Side-chain preferences of a minibinder against D-alanyl-D-alanine carboxypeptidase

The target is a D-alanyl-D-alanine carboxypeptidase from Hyphomicrobiales, a type of enzyme that trims peptides in the bacterial cell wall.

Target sequence: MPNRSTRLLRFPKPISLMLSLVLSTCIASTQALANPKIVVDVRSGRVISHQDAFRKWYPASLTKLMTIYVTFKAIKSGKVAMDTPVVFSKKAADQPPSKLFLKPGSSMTLDAALKILMVKSANDVAVAVAETVGGSNDQFVAMMNAQAQQLGMRSSRFVNPHGLPGQGQYTTARDLAVLTLQLKRDFPEYQSYFSLEGVTTGAKEYPNFNMLIGRFDGADGMKTGFICASGFNQVSSATRNGRSVISVVLGSDSLGGRADDSAELLQAGLTAPANEGVPLASLAPYGPDQDQVVDISAQICNPKAAKVRSEGRDDAGRMVLHSPYVHEMTRPPQFTFAGVVPVVEPEKPAKGAKGQPASVPVPIPRPAAL

The binder has 72 residues and starts from this sequence: MEKTPKENLVKLLNIIEEKGAENVSKFDLESAFHYYFEYIKPKGVKLSKKQQKAYDRLSEKLKKGEIDVDLF

Computed backbone of the complex, before any changes:
Amino acid sequence: MPNRSTRLLRFPKPISLMLSLVLSTCIASTQALANPKIVVDVRSGRVISHQDAFRKWYPASLTKLMTIYVTFKAIKSGKVAMDTPVVFSKKAADQPPSKLFLKPGSSMTLDAALKILMVKSANDVAVAVAETVGGSNDQFVAMMNAQAQQLGMRSSRFVNPHGLPGQGQYTTARDLAVLTLQLKRDFPEYQSYFSLEGVTTGAKEYPNFNMLIGRFDGADGMKTGFICASGFNQVSSATRNGRSVISVVLGSDSLGGRADDSAELLQAGLTAPANEGVPLASLAPYGPDQDQVVDISAQICNPKAAKVRSEGRDDAGRMVLHSPYVHEMTRPPQFTFAGVVPVVEPEKPAKGAKGQPASVPVPIPRPAAL
Amino acid sequence: MEKTPKENLVKLLNIIEEKGAENVSKFDLESAFHYYFEYIKPKGVKLSKKQQKAYDRLSEKLKKGEIDVDLF
């Protein structure tokens, strides 16, 4: 009697292991956090690569790309000029960091404001620009949203000119690519604002937060952004041998990581065929049908993760980048002057200097009879 | 269980007050400002009187240039 064959058939351990693996896979199946990316060839407007490009995201300071777009339009139409005074209101001065900390009544040219806006990402400057160009912050925000509609940024809404959190503010990697592509096409004469290595007010020097400028071959823009809810965002561009590409990265988990990711995307874009992707305007929406804006603050600004986000700094405290396409600068950064005219507040009169009460009103003379 | 934005800010403020702002990582300083402006101030979340004073001291150091933030 071969009792061994019946016992071998009664070893269901492989079936139990497979069931456990399937169950563990189902239980351990957590959605990876979205990491929106898109790469576009500027001349053809064709998409080279994309991932999560329609996920609604907090723009952070990438919002300032729309602020400068609207401002460039206003300059080209003659509504304002590069030498138009930008005067800081109390509302502008009260903005949270990043900022210049200028007193109300301080001023600068619109040209200086736009340089500082791109390089320092100053929120006080963003509000001052919005008030100067739009007449009020609210009117400028309406101009931003009208512009987004005209450009076909179908999944974008702005509530302020700077990208600090606000209810109903969001964008997508695809929409930021549309905006950036249009920035390059409509304003070729203004592209130098996006490639400054740094700015100086005379008293202080501000390096550009975009670590690729001067460190990635052909890097010529565009803007970084960070709030806890968005993680580390970057819109980048590079030009080599007359070819330009744009990259968008939303939601990197570190300062260095957004720069490294952007370098990898730009390099891949510059070495890919220029004319093979779909047109950006024709890229069909995909992914989860979600109206909710992604919020990654629990991952990004968790105090326990802060060491990981800060690791990889050199002895000077500078972020060490790991991309093979990023090099050390071969010279000190150049700082472009962006002058500020501070307010000198008048001395208060001494108390009792005018002991006189308010003047008594003089009656208005009656008009002569006609 | 994830901590709330308020709990995270309070933890950061305690660390900053204990060590001094100049001895805390730049990222931790910037995270404290971001939590305050993203989740506390705009939503009317109440901090204790002591916690609000701790934040106000940090904000004053930034205004005076004793610390700097550059993550935006």

The site spans target strand residues Thr224 to Cys228, loops bearing Pro96, Pro97, Phe101 and Phe209, and a stretch of helix and loop from Asp295 to Arg313. All structures and binding effects described here come from computation, and none has been measured.

Each round mutates the incumbent, the best binder so far, and is judged against it.

Round 1. Tyr39Arg weakens predicted binding. Tyr39, on binder helix 2, hydrogen-bonds to target Asp295 and Ser297 and rests against the serine. The arginine cannot be placed reliably, so its contacts are unknown, but a flexible, charged chain may be a poor substitute for a ring here. Tyrosine stays.

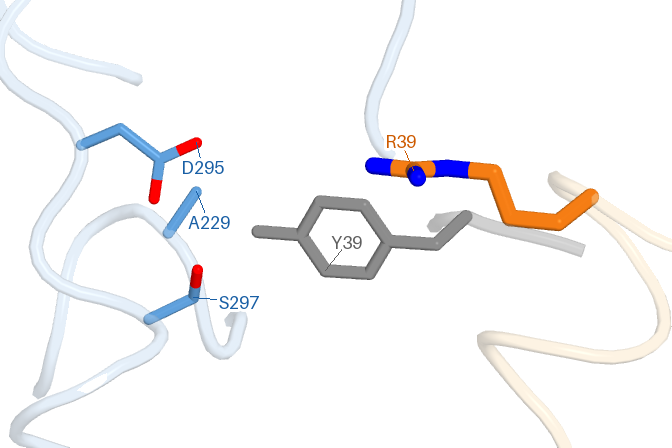
Tyr39Arg near target Asp295 and Ser297, with the old side chain gray, the new one orange and target residues blue. Each close-up shows one of several predicted models, with close polar atoms joined by dashes; only those that persist from model to model count as bonds in the text.

Round 2. With Glu38Arg, predicted affinity falls. Glu38, on binder helix 2, lies against target Pro165, Ile227 and Cys228 and hydrogen-bonds to the backbone of Cys228 and Ala229. No dependable pose emerges for arginine. A carboxylate can accept hydrogen bonds from backbone amides, whereas arginine's side chain is a donor, which may explain the loss. The starting design remains the incumbent.

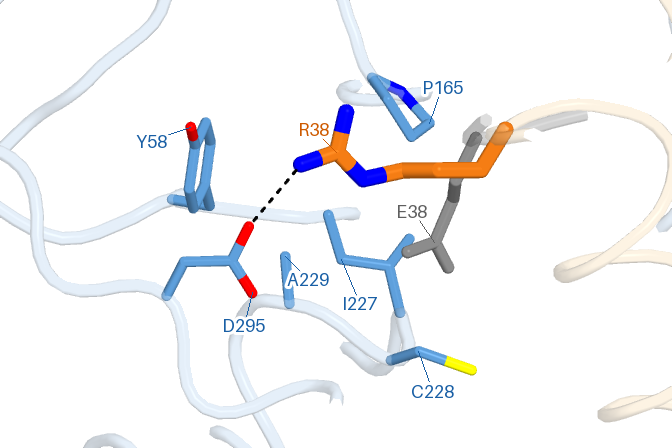
Glu38Arg with target Pro165, Ile227, Cys228 and Ala229.

Round 3. Tyr35Leu makes predicted binding much stronger and is carried forward. The tyrosine on binder helix 2 touches target Cys301 and hydrogen-bonds to its backbone. Leucine gives up that bond but contacts both target Cys228 and Cys301, while binder His34 loses touch with Cys228. A compact hydrophobic side chain appears to fit these cysteines better than a long phenol.

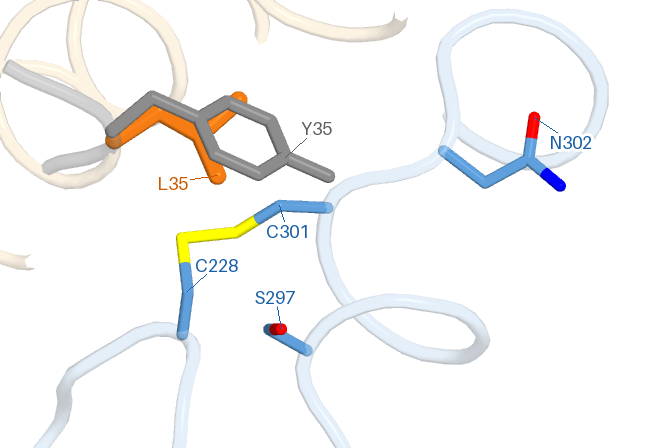
Tyr35Leu beside target Cys228 and Cys301.

Round 4. Predicted affinity falls sharply with Phe27Glu/His34Arg, and the pair is dropped. On binder helix 2, position 27 leaves target Phe226 and Phe232 and forms salt bridges with target Arg309 and Arg313. Position 34 keeps target Phe226 and trades Ile227 for Phe232, but brings a positive charge near Arg309. The binder shifts, and its Glu2, Lys11 and Leu12 lose contacts. Repulsion may contribute, although this round cannot separate the two mutations.

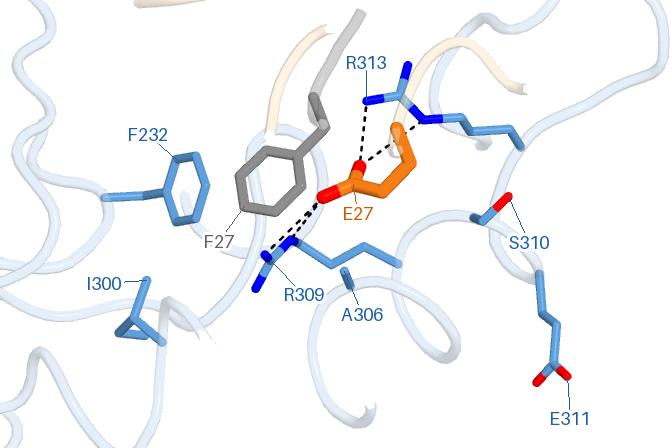
Phe27Glu among target Phe232, Ala306, Arg309 and Arg313.

Round 5. Asp70Tyr leaves predicted binding about the same. In the binder's terminal loop, aspartate touches target Phe209, whereas tyrosine reaches target Leu255 and Arg313. One set of contacts seems as useful as the other, and the incumbent stands.

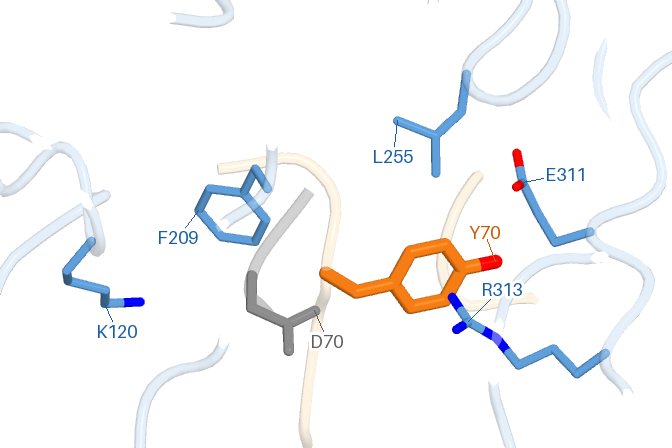
Asp70Tyr with target Phe209, Leu255 and Arg313.

Round 6. Predicted affinity rises with Phe72Glu, which joins the incumbent. Phenylalanine, the binder's last residue, contacts only target Phe209 at this stage. Glutamate keeps that contact and adds packing against target Phe226, a hydrogen bond to Thr224 and a salt bridge with Arg258. The backbone of binder Leu71 also gains a hydrogen bond to target Lys120. This partly polar patch plausibly suits a carboxylate better than a bulky ring.

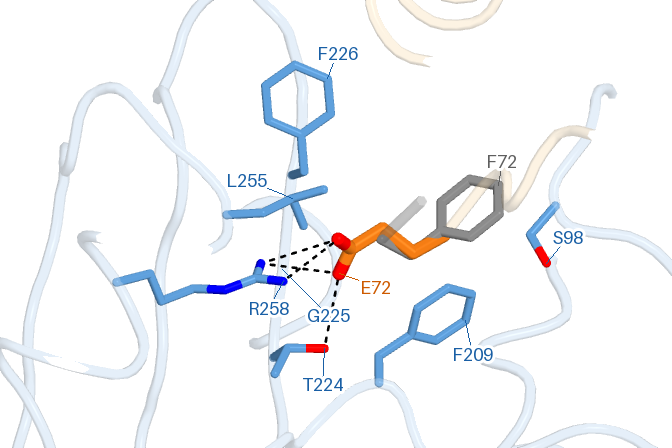
Phe72Glu near target Phe209, Thr224, Phe226 and Arg258.

Round 7. Asn8Trp/Phe27Thr brings no clear change in predicted affinity and is set aside. On binder helix 1, tryptophan keeps asparagine's contacts with target Asn302 and Pro303 and adds Cys301 and Ala306. Binder position 27 gives up its packing around target Phe232, instead touching Ala306 and Ser310 and hydrogen-bonding to Arg313. Binder Glu30 and Asp70 gain salt bridges to that arginine, while binder Glu2 loses a contact and Leu71 its hydrogen bond. Gains and losses may cancel.

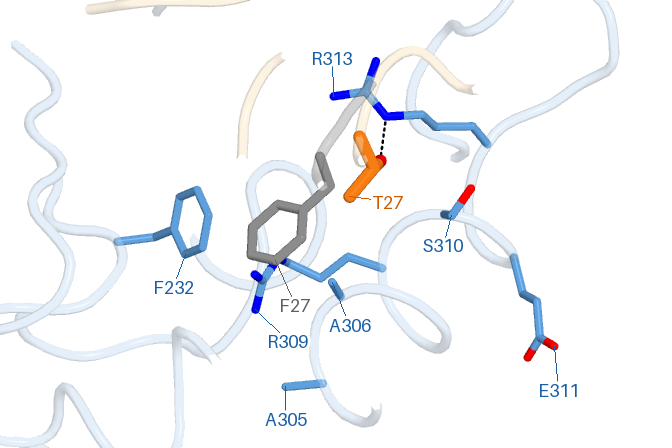
Phe27Thr with target Phe232, Ala306, Ser310 and Arg313.

Round 8. Predicted binding is much weaker with Glu38Asp, so glutamate stays. Aspartate still touches target Pro165 and Ile227 and bonds to the Cys228 backbone, but loses the Ala229 hydrogen bond and the packing against Cys228. Binder Phe27 and Leu71 also lose contacts. Because the charge is unchanged, the likely cause is reach: aspartate is one methylene shorter.

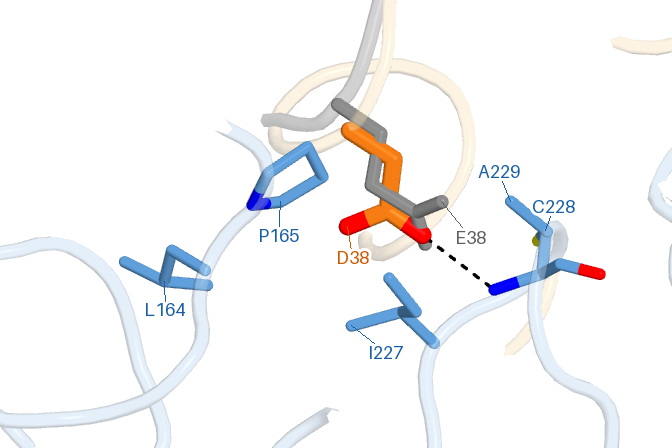
Glu38Asp beside target Pro165, Ile227, Cys228 and Ala229.

Round 9. With Asp28Thr/Tyr39Phe, predicted affinity holds roughly steady, and neither mutation is kept. Position 28, on binder helix 2, only grazes the target in either form. Binder Phe39 lies against target Asp295 and Ser297 without tyrosine's hydrogen bonds. This suggests that the ring matters more than its hydroxyl, though the accompanying mutation could mask a cost.

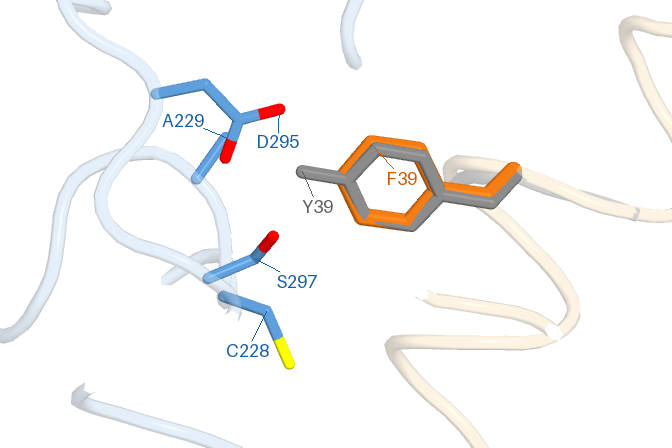
Tyr39Phe near target Asp295 and Ser297.

Round 10. Phe37Tyr makes little difference to predicted binding. Either ring, projecting from binder helix 2, sits against target Pro96 and Pro97, a common pairing of aromatics with proline. The added hydroxyl finds no evident partner, and the incumbent keeps phenylalanine.

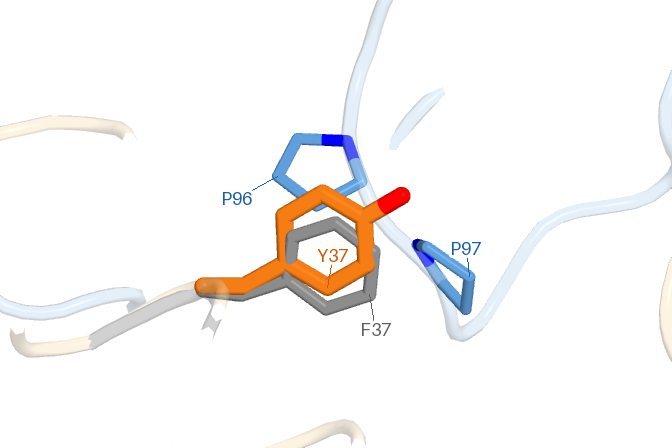
Phe37Tyr with target Pro96 and Pro97.

Round 11. Under Lys3Ile/Leu62Ala, predicted affinity falls steeply, and both mutations are discarded. In the binder's opening loop, isoleucine settles against target Ala298, which lysine only brushes. On binder helix 3, alanine loses leucine's contacts with target Pro97 and Phe101, and binder Leu71 also loses its bond to target Lys120. Lost hydrophobic bulk at position 62 is a plausible cause, but neither mutation is tested alone.

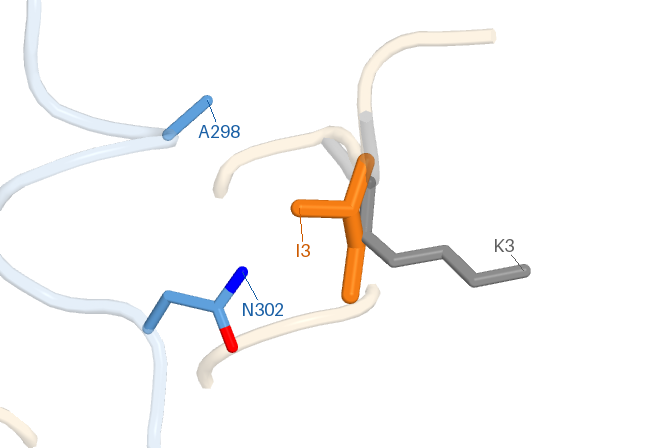
Lys3Ile beside target Ala298 and Asn302.

Round 12. His34Arg on its own gives weaker predicted binding, so histidine stays. Histidine touches target Phe226. Arginine does too, and adds a hydrogen bond to its backbone and contact with target Cys228. These contacts do not explain the loss. The result does suggest that this mutation contributes to the decline in round 4.

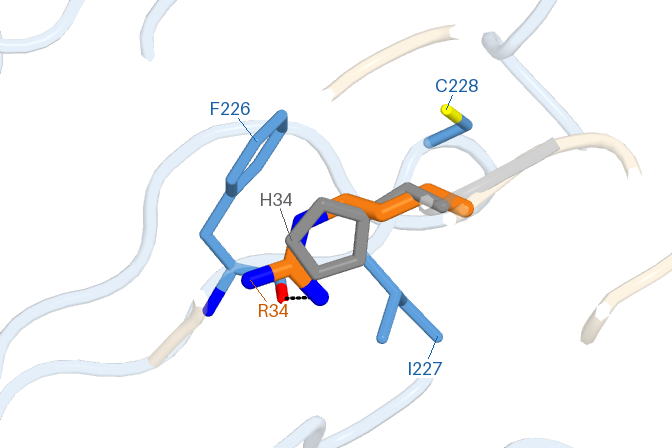
His34Arg with target Phe226, Ile227 and Cys228.

Round 13. Phe27Glu/Ser59Tyr strengthens predicted binding, and the variant becomes the incumbent. Binder Phe27 contacts target Phe232, Ile300, Arg309 and Glu311, whereas glutamate lies along target Ala306, Arg309 and Ser310 and forms a salt bridge with Arg313. On binder helix 3, Tyr59 reaches target Pro97, where serine makes no lasting contact. Charge pairing and ring packing could each help, so the credit belongs to the pair. Despite round 4, glutamate at position 27 is compatible with a predicted gain.

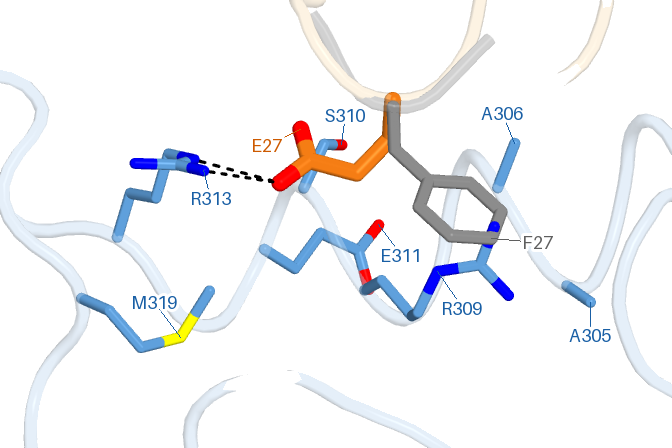
Phe27Glu near target Ala306, Arg309, Ser310 and Arg313.

Round 14. Predicted affinity is essentially unchanged by Glu72Ile, and glutamate is retained. Its links to target Phe209, Thr224, Phe226 and Arg258 give way to isoleucine's contact with target Pro97 and a main-chain hydrogen bond to target Lys120. Binder Leu71 moves onto target Phe226 and Phe232, and binder Asp70 pairs with target Arg313. The tail seems to have an alternative arrangement that makes the salt bridge from round 6 dispensable.

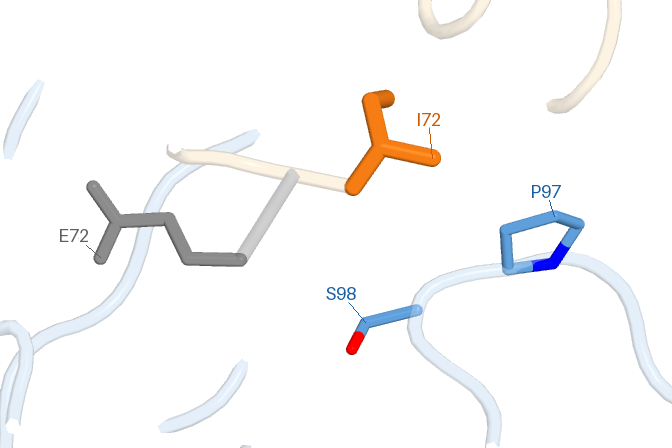
Glu72Ile with target Pro97 and Ser98, the old binder superimposed on the new pose.

Round 15. Tyr39His/Leu62Lys leaves predicted binding about level, and the incumbent stands. Histidine keeps the packing and hydrogen bond with target Ser297 but loses Asp295. Lysine loses target Pro97 and only skims Phe101, while binder Glu30 gains a salt bridge with target Arg309. Leucine's contacts can thus be lost without a net predicted cost, so they may not fully account for round 11.

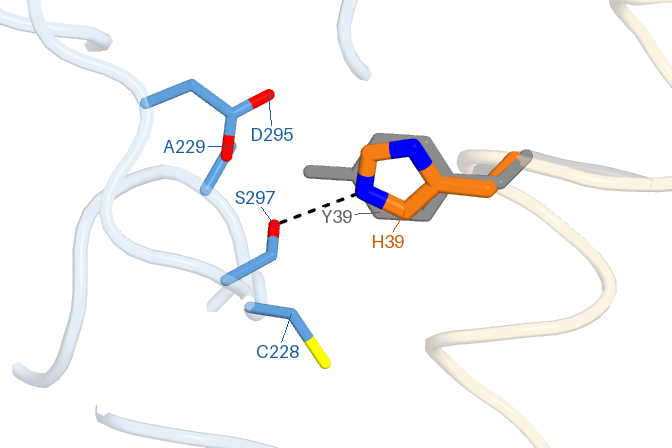
Tyr39His beside target Asp295 and Ser297.

The best design overall is the incumbent from round 13, carrying Phe27Glu/Tyr35Leu/Ser59Tyr/Phe72Glu. Its predicted binding is much stronger than that of the starting design, and its interface is modelled with confidence.

Final sequence: MEKTPKENLVKLLNIIEEKGAENVSKEDLESAFHLYFEYIKPKGVKLSKKQQKAYDRLYEKLKKGEIDVDLE

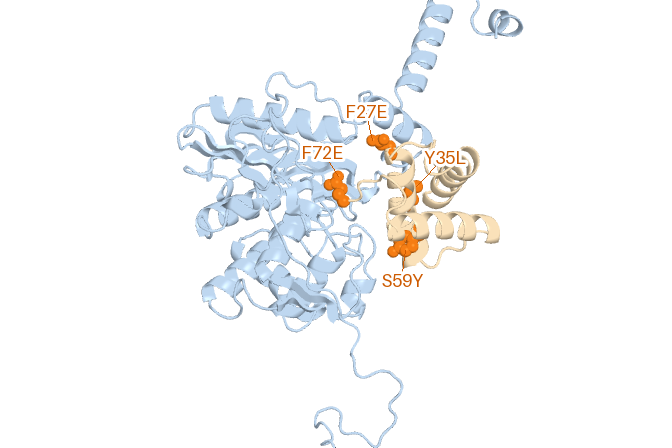
The final complex, with the target pale blue, the binder pale orange and side chains that differ from the start shown as orange spheres.

Against this target, the predictions favor an interface built on binder helix 2. The clearest preferences are leucine at position 35, against target Cys228 and Cys301, and glutamate at 38, long enough to reach the backbone of both target Cys228 and Ala229. Rings suit binder positions 37 and 39, with some freedom in which ring is used. Glutamate at 27, facing target Arg313, and tyrosine at 59, against target Pro97, are favored together. In the more adaptable tail, glutamate at 72 is preferred to phenylalanine, and isoleucine does about as well as glutamate.

The predictions disfavor arginine at binder positions 34, 38 and 39, tyrosine at 35, aspartate at 38, and alanine at 62 combined with isoleucine at 3.